# Designing a minibinder against the nitrate reductase delta subunit

A tyrosine sits in a loop of the nitrate reductase delta subunit from Carboxydocella, between a glycine and a leucine, offering a partner both an aromatic ring and nearby backbone groups for hydrogen bonding. This loop formed part of the site addressed by a helical minibinder of 76 residues.

Target sequence: MNSEIWFELADALKEPEDWNYRDDYLEAFVHPKTRIIPVESLFRPWSEGEKTELPFARQKGYLLSDRALHMRELLNQYGLEIPPEMQETPDHLIIELEFLGFLLANGKGEEAKAFVGEHLDWVPELVENARGKLPADNRYLKVLQEIEAKIKEYFA

Starting binder sequence: SDILEEYREDLEEEIKEAVEEMKKAKKEIKDPDILKFVVKSIVFRLPFKPYAYEIALKLLKKEDFELYEIAYNIIN

Backbone model:
Amino acid sequence: MNSEIWFELADALKEPEDWNYRDDYLEAFVHPKTRIIPVESLFRPWSEGEKTELPFARQKGYLLSDRALHMRELLNQYGLEIPPEMQETPDHLIIELEFLGFLLANGKGEEAKAFVGEHLDWVPELVENARGKLPADNRYLKVLQEIEAKIKEYFA
Amino acid sequence: SDILEEYREDLEEEIKEAVEEMKKAKKEIKDPDILKFVVKSIVFRLPFKPYAYEIALKLLKKEDFELYEIAYNIIN
Repeated sequence: MNSEIWFELADALKEPEDWNYRDDYLEAFVHPKTRIIPVESLFRPWSEGEKTELPFARQKGYLLSDRALHMRELLNQYGLEIPPEMQETPDHLIIELEFLGFLLANGKGEEAKAFVGEHLDWVPELVENARGKLPADNRYLKVLQEIEAKIKEYFA
Repeated sequence: SDILEEYREDLEEEIKEAVEEMKKAKKEIKDPDILKFVVKSIVFRLPFKPYAYEIALKLLKKEDFELYEIAYNIIN
């Protein structure tokens, strides 16, 4: 299975070198009214355990959910480092796509399938959130839609 | 700088909403360790971090000194 596409999709989410896409980047990731935050924890309950009685634990929108902690554990298990500026978001989509690419590049196909089911199941919700905030011709909305389509194509 | 000036009004509105979210959390959460964690999550979602932190702390200092101390220690 081609690992390179996942690194390419992750890179496509990063700040562009092409000045023609700079405004799209600001709209997608920076502007207070339109930005999306592509971090898994924000789209999942903070705790998925049975023992929490607090309303906070059942809410979405908080960092460092059980999903984020598991991502940190997975990265550590494979000896992979989290960028210093992303230490609080190990479950950022860029990191998750790079990890998927890493698994595939190292012949870990079964682990890659499990990872997609466990940690990329939120991507359709991210795309729907982005579709509600970004114009249809925004480059980064198109990249997110391509990511969703490739996940379905390769792991459905 | 030019980007911050363009977005300043919208950013300040978002910061005010974040402060209100923290105040609501304080009413619902009495465990100080859990409240600290919630405040951390809300603060770390803000864009333009040096500027946003300054404005959030300024608002909190006026509106809820307990939350101000929590956020200050998280940021610094």

Every structure and every effect on binding described here was computed by modelling, and none was measured.

In the starting complex, the binder's helix 1 ran past the target's Leu26 and the stretch from Val30 to Arg35. Helix 2 lay against the target's Trp46, Leu54, Phe56 and the loop containing Tyr62. Each design was made from the running best and compared with it, and its mutations were kept only if it replaced that best.

## Helix 2 and the target's hydrophobic loops

The first design carried I34E, and predicted affinity was essentially unchanged. The binder's Ile34 had rested against the target's Leu54 and Phe56, and glutamate did the same, probably through its methylene groups. The starting design remained the running best.

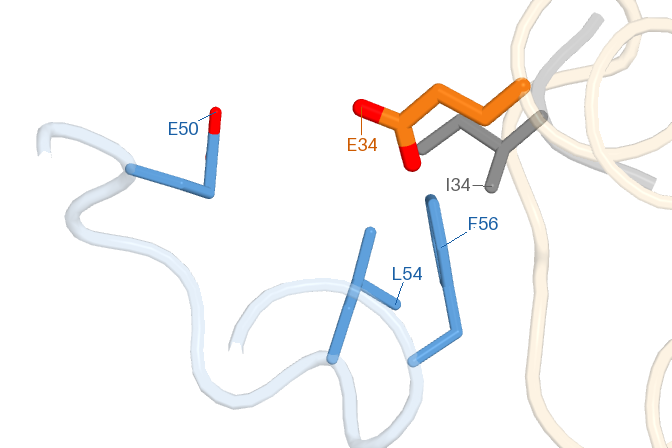
The I34E mutation near the target's Glu50, Leu54 and Phe56, with the old side chain in gray, the new one in orange and target residues in blue. Only one of the repeated predictions is pictured each time, with dashes for its possible hydrogen bonds; the text follows the consensus of the predictions, so the two can differ.

M22I and R45Q together were computed to be favorable. Binder position 22 made no lasting contact with either side chain. Gln45, in helix 2, preserved arginine's hydrogen bonds, one from its own backbone to the target's Arg35 and one to the backbone of Gly61. It also settled against the target's Ile37, Leu42 and Leu63. A shorter, neutral amide plausibly suits these hydrophobic neighbors better than a charged group, although the mutations were not tested separately. Both were carried forward.

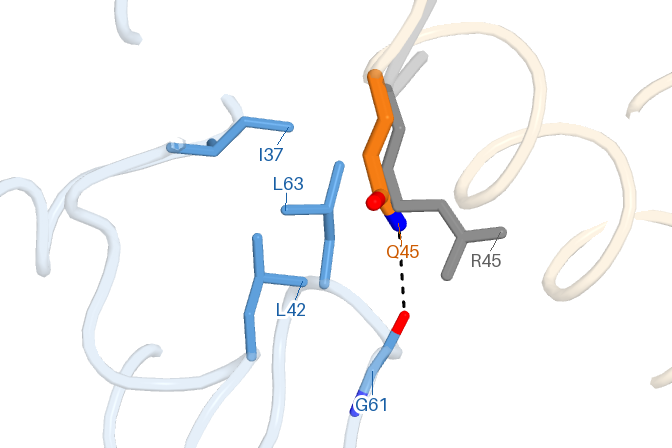
R45Q among the target's Ile37, Leu42, Gly61 and Leu63.

With I34V and V38Y, predicted affinity fell sharply. The model could no longer place the binder reliably, so there were no new contacts to inspect. Ile34 had touched the target's Leu54 and Phe56, and Val38 had met Phe56 and Tyr62. A tyrosine may have been too bulky beside those rings, but the shortening at position 34 could also have contributed.

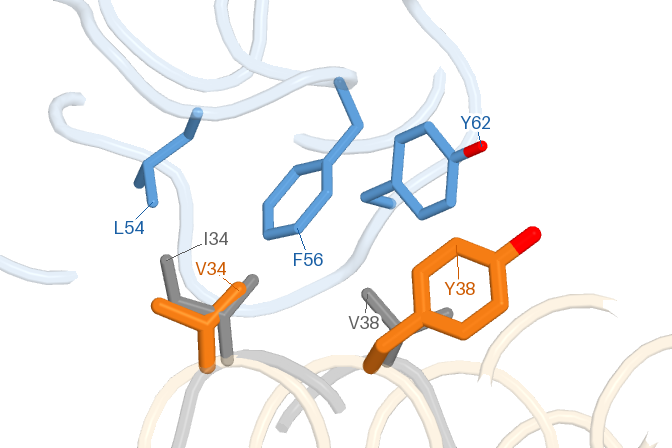
V38Y and I34V beside the target's Leu54, Phe56 and Tyr62.

## Helix 1 and the loop around Pro32

The pair Y7M and L46Y had a strongly negative predicted effect, leaving no dependable model of the complex. The binder's Tyr7 had lain against the target's His31 and Pro32, while Leu46, in the loop after helix 2, only grazed Arg35. Aromatic rings pack well on proline, so losing the ring at position 7 is one possible cause, and added bulk at position 46 is another.

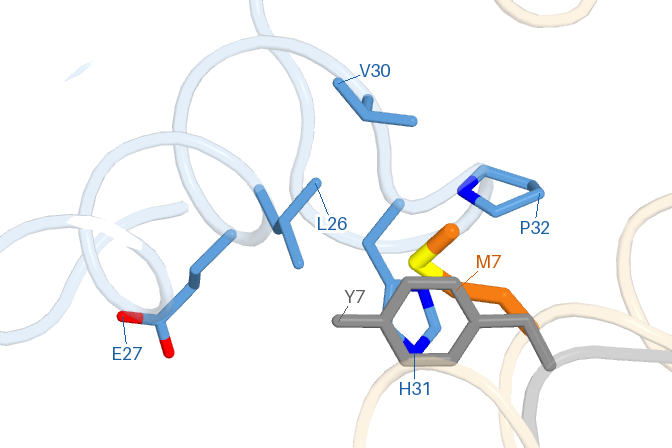
Y7M near the target's Leu26, Glu27, Val30, His31 and Pro32.

Combining E14S with F44H left predicted binding about where it was. Serine gave up the salt bridge between the binder's Glu14 and the target's Arg35, and only brushed Pro32 and Lys33. Histidine touched the target's Glu88 as Phe44 had. Elsewhere on helix 1, Asp10 reached the target's His31, Glu13 packed against Lys33, and Glu17 formed a salt bridge with that lysine. These gains may have offset the loss, and the running best stood.

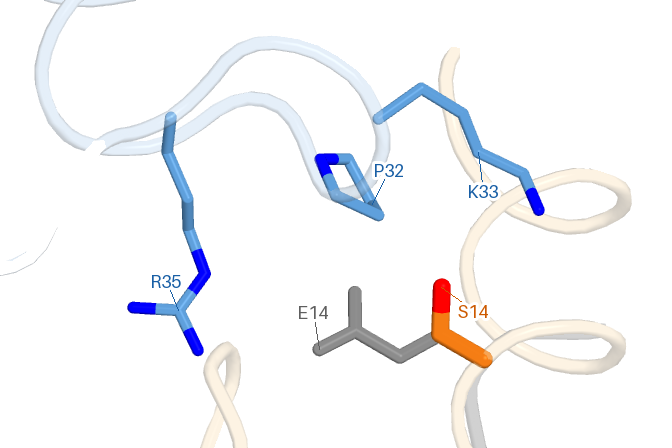
E14S beside the target's Pro32, Lys33 and Arg35.

The design with L11I alone was expected to be a weaker binder. Both side chains touched the target's Pro32, so the contacts do not explain the difference. Isoleucine branches closer to the backbone and favors helices less than leucine does, which may have disturbed the fit of helix 1.

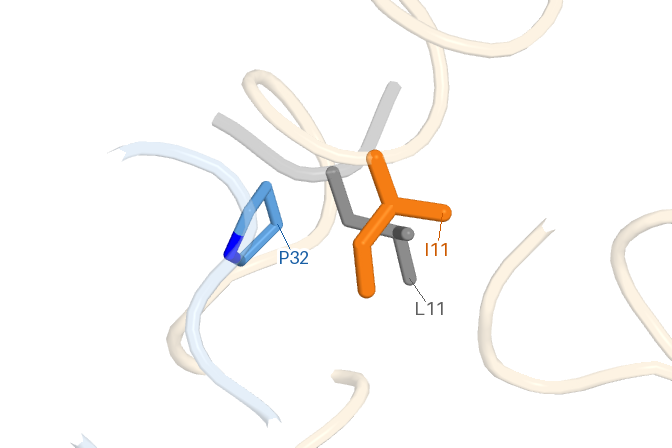
L11I next to the target's Pro32.

L11R, at the same position, was computed to be highly unfavorable. Where leucine had met the nonpolar ring of Pro32, arginine yielded no convincing bound arrangement. A long cationic side chain probably suits that contact poorly, particularly with the target's Lys33 and Arg35 in the same loop.

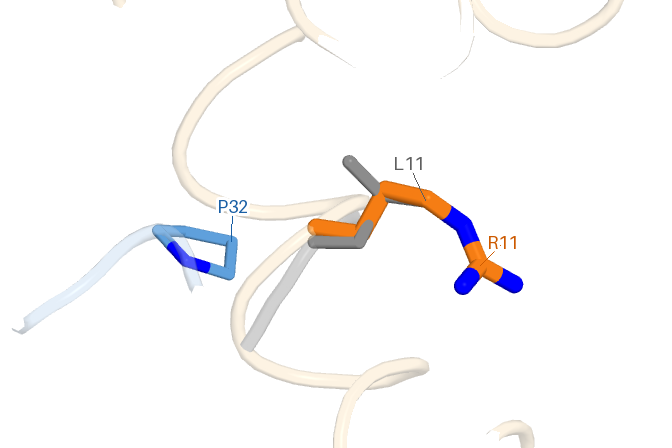
L11R with the target's Pro32.

Introducing L11F, S41W and P47Y at once made predicted affinity drop steeply, and the binder found no settled position. Leu11 had touched the target's Pro32, and Pro47 had rested on Arg35. Ser41, in helix 2, had contacted Tyr62 and hydrogen-bonded to the backbone of Leu63. Three aromatic replacements could easily have crowded the interface, though none can be singled out.

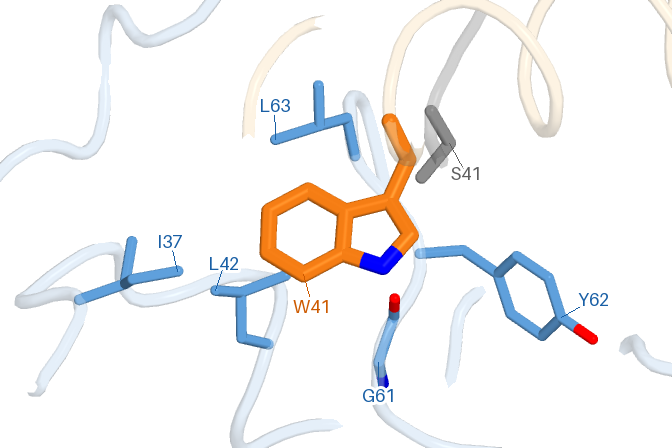
S41W among the target's Ile37, Leu42, Gly61, Tyr62 and Leu63.

For E13Q, E14I and P47K, the predicted effect was severely negative, with no trustworthy complex. The mutations removed the acids that had formed salt bridges with the target's Lys33 and Arg35, and replaced the proline that touched Arg35 with a lysine. The combined shift toward positive charge may have been a poor match for this basic loop.

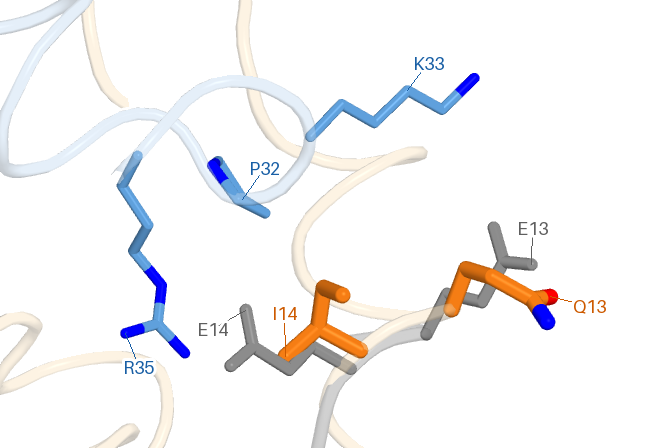
E14I and E13Q near the target's Pro32, Lys33 and Arg35.

## The backbone from Gly61 to Leu63

The Q45S design was expected to be a much weaker binder, and its placement on the target became uncertain. Gln45 had hydrogen-bonded to the backbone of the target's Gly61 while lying against Ile37, Leu42 and Leu63. Serine is probably too short for either task. Arginine and glutamine had both reached Gly61, suggesting that length matters here as well as polarity.

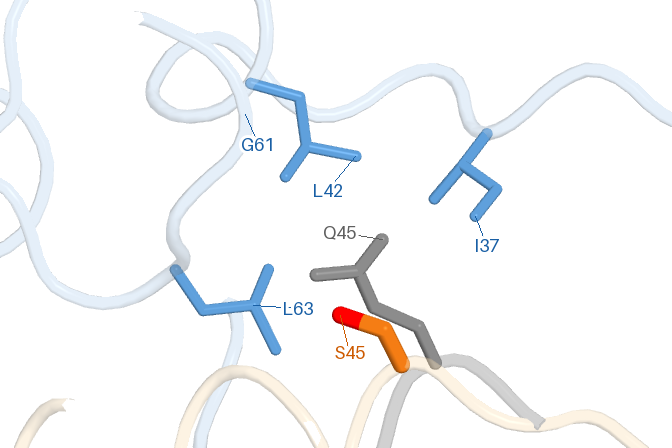
Q45S with the target's Ile37, Leu42, Gly61 and Leu63.

Predicted affinity fell with S41A. Alanine touched the target's Tyr62 and Leu63 but lacked the hydroxyl needed for serine's hydrogen bond to the Leu63 backbone. The binder's Lys40 gained contact with Leu64 and its Ile42 with Tyr62, while Gln45 lost contact with the target's Leu42. The extra packing apparently did not make up for what was lost.

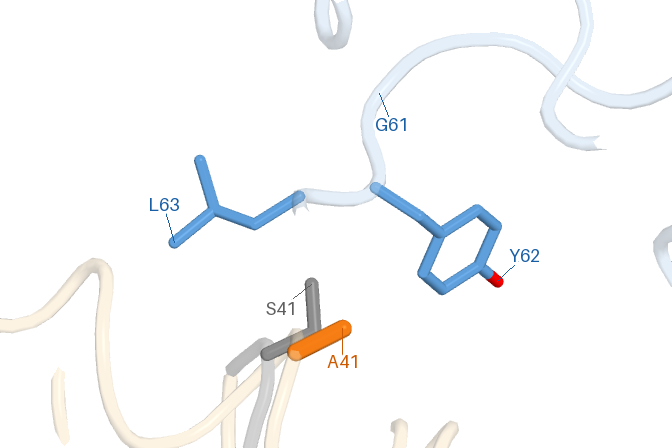
S41A against the target's Gly61, Tyr62 and Leu63.

## Helix 1 and the binder's loops

I3L with I55V was computed to be roughly neutral. Near the start of helix 1, leucine met the target's Leu26 just as isoleucine had, and position 55 in helix 3 had no persistent contact before or after. Neither conservative mutation was retained from this design.

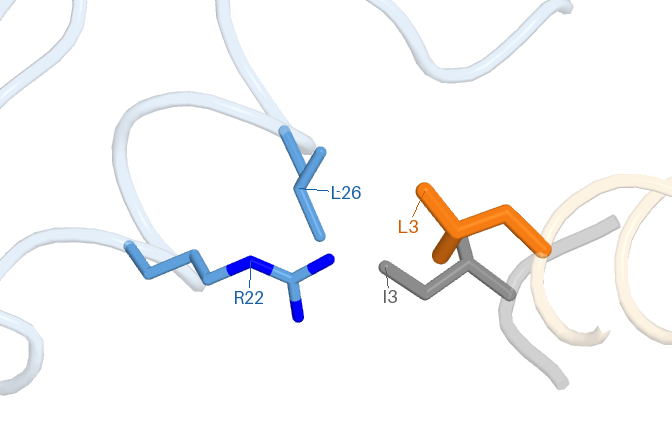
I3L near the target's Arg22 and Leu26.

E14V on its own raised predicted affinity. Valine exchanged the salt bridge to the target's Arg35 for packing against Pro32 and Lys33. The binder's Pro47 and Phe48 also came into contact with Pro32, and Asp10 with His31. A compact hydrophobic side chain seems to have let the binder close around the proline, which serine had barely reached. The similar isoleucine had appeared only alongside two other mutations, so its own effect remained unknown. This design became the running best.

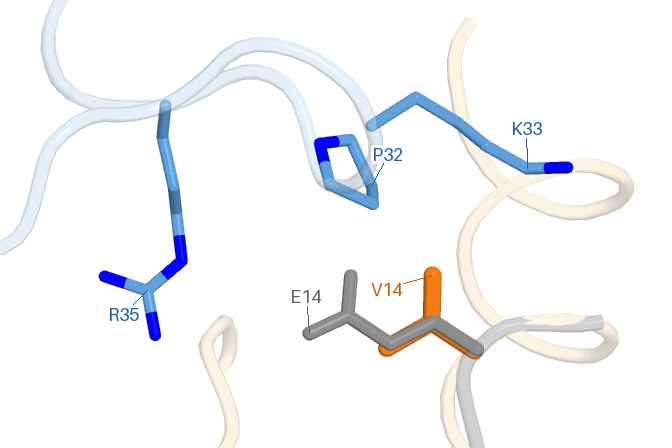
E14V beside the target's Pro32, Lys33 and Arg35.

The predicted effect of P47D was large and negative. The binder's Pro47 had by then been touching both Pro32 and Arg35 of the target, and with aspartate no reliable complex emerged, even though an acid might have paired with the arginine. Tyrosine and lysine here had also belonged to much poorer designs, suggesting that proline supplied a nonpolar surface, a rigid loop shape, or both.

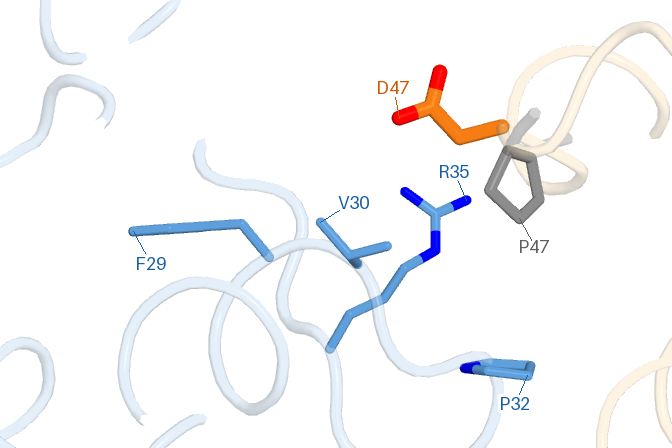
P47D near the target's Phe29, Val30, Pro32 and Arg35.

I29N made no appreciable difference to predicted binding. Ile29, in the loop between helices 1 and 2, had touched the target's Phe56 in the starting design but made no steady contact in the running best. Asparagine made none either, and isoleucine was kept.

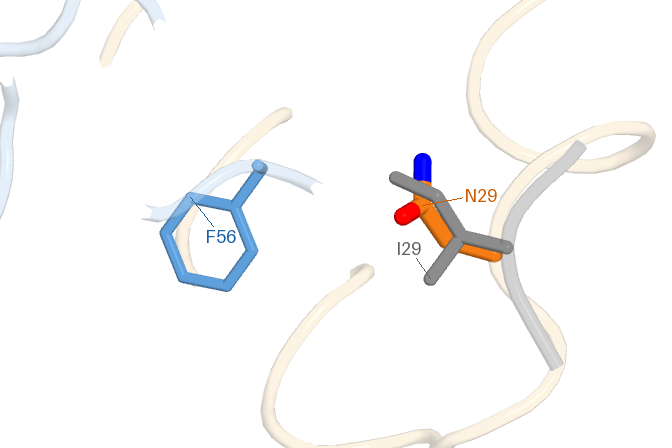
I29N near the target's Phe56.

## Across both helices

A design combining I3L, F44G and F65E was expected to be a stronger binder. Leu3 maintained the contact with the target's Leu26, and position 65 in helix 4 made no steady contact. Gly44 gave up phenylalanine's contact with the target's Glu88 and only skimmed Leu63. These contacts offer no clear explanation. I3L had earlier been part of a neutral design, which points tentatively to the removal of one or both phenylalanines. All three mutations joined the running best.

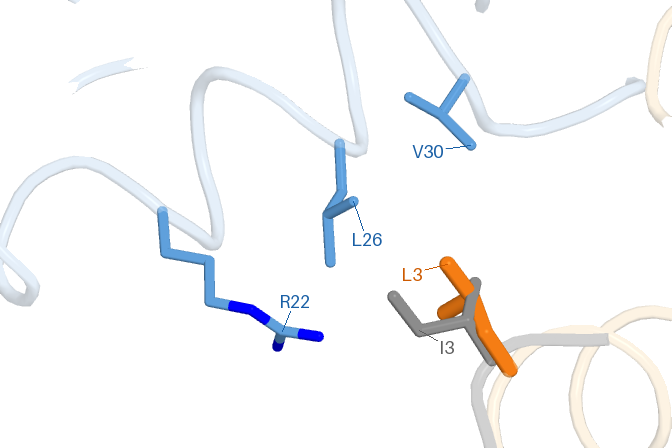
I3L with the target's Arg22, Leu26 and Val30.

S41T was computed to be strongly unfavorable. Threonine retained both the contact with the target's Tyr62 and the hydrogen bond to the Leu63 backbone, so no missing interaction accounts for the result. Its added methyl group may have strained a close fit. Taken with the alanine design, this suggests that the position needs both a hydroxyl and minimal bulk.

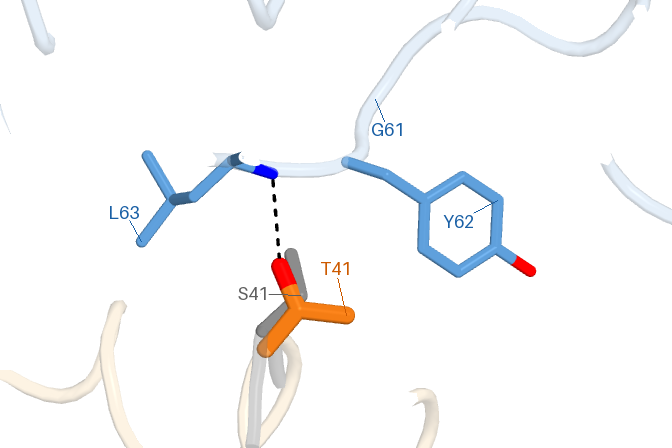
S41T against the target's Gly61, Tyr62 and Leu63.

When Y7P was paired with F37L, predicted affinity fell a long way and the binder shifted on the target. Pro7 touched the target's Leu26 in place of His31 and Pro32. The binder's Phe37 had spanned Trp46, Phe56, Tyr62 and Leu64, whereas leucine reached only Trp46. Along helix 1, Leu11 lost Pro32, and Asp10 and Glu13 lost Lys33. New contacts arose from Glu13 to Pro32, Val14 to Arg35 and Lys40 to Leu64. Either a proline distorting the helix or the missing ring at position 37 could have caused the movement.

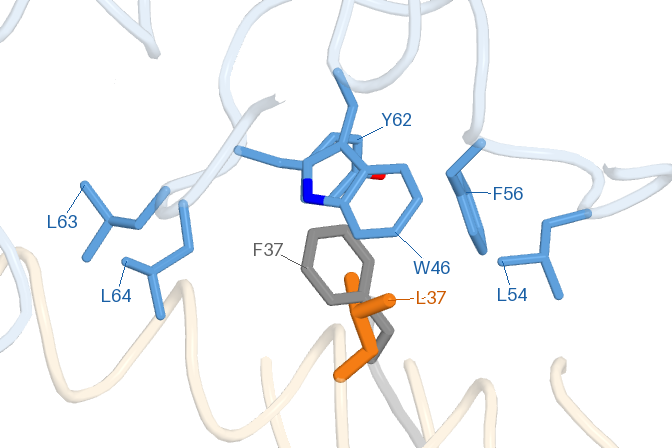
F37L among the target's Trp46, Leu54, Phe56, Tyr62, Leu63 and Leu64.

A25S together with I42K had a positive predicted effect. Position 25 in helix 1 had no lasting contact with either side chain, nor had the binder's Ile42 in the running best. Lys42, however, lay against the target's Tyr62 and hydrogen-bonded to the backbone of Gly61, a natural use of a long aliphatic chain ending in an amine. The binder's Ile29 gained contact with Pro55 and Phe56, while Ser41 lost its contact with Tyr62. Lysine is the likelier contributor, although it was never tested alone. Both mutations were kept.

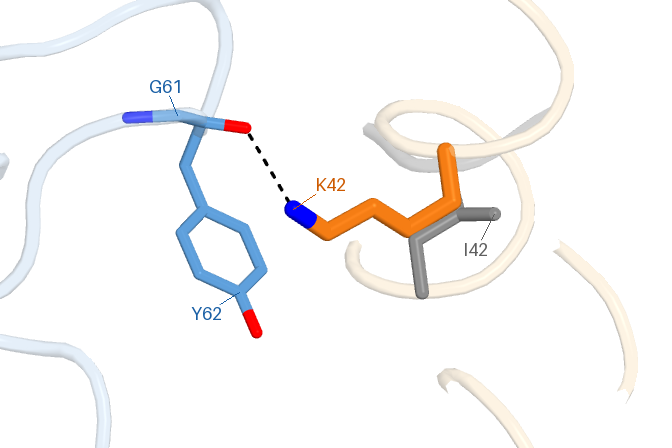
I42K beside the target's Gly61 and Tyr62.

## What the target wants from a binder

The best design overall carried I3L, E14V, M22I, A25S, I42K, F44G, R45Q and F65E. Its interface was modelled with confidence, and it was expected to be a far stronger binder than the starting design.

Final binder sequence: SDLLEEYREDLEEVIKEAVEEIKKSKKEIKDPDILKFVVKSKVGQLPFKPYAYEIALKLLKKEDEELYEIAYNIIN

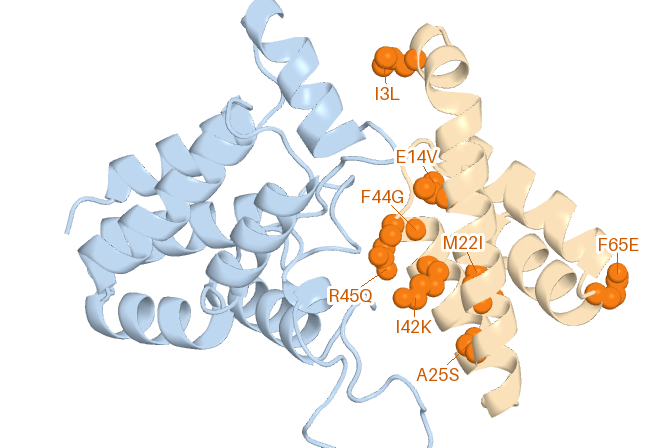
The whole final complex, with the target in pale blue, the binder in pale orange and the side chains that differ from the start as orange spheres.

Around the target's Pro32, the predictions favored close, largely nonpolar packing from the binder's Tyr7, Leu11, Val14 and Pro47. Leucine was preferred at position 11, and valine at 14 outperformed a salt bridge to Arg35. The acidic Asp10 and Glu13 lay alongside the target's Lys33.

At the loop containing Tyr62, the predictions favored hydrogen bonds to the target's backbone from side chains of suitable length: a small serine at binder position 41, a lysine at 42 and a glutamine at 45. The binder's Phe37 and Val38 covered the neighboring aromatic residues, although the evidence for them, as for Tyr7, Lys42 and the choice of glutamine over arginine, came from combined mutations. Positions 3, 29, 34 and 44 appeared more tolerant.

The predictions argued against branching near the backbone or a positive charge at position 11, removing the hydroxyl or adding bulk at 41, a short side chain at 45, and replacing the proline at 47.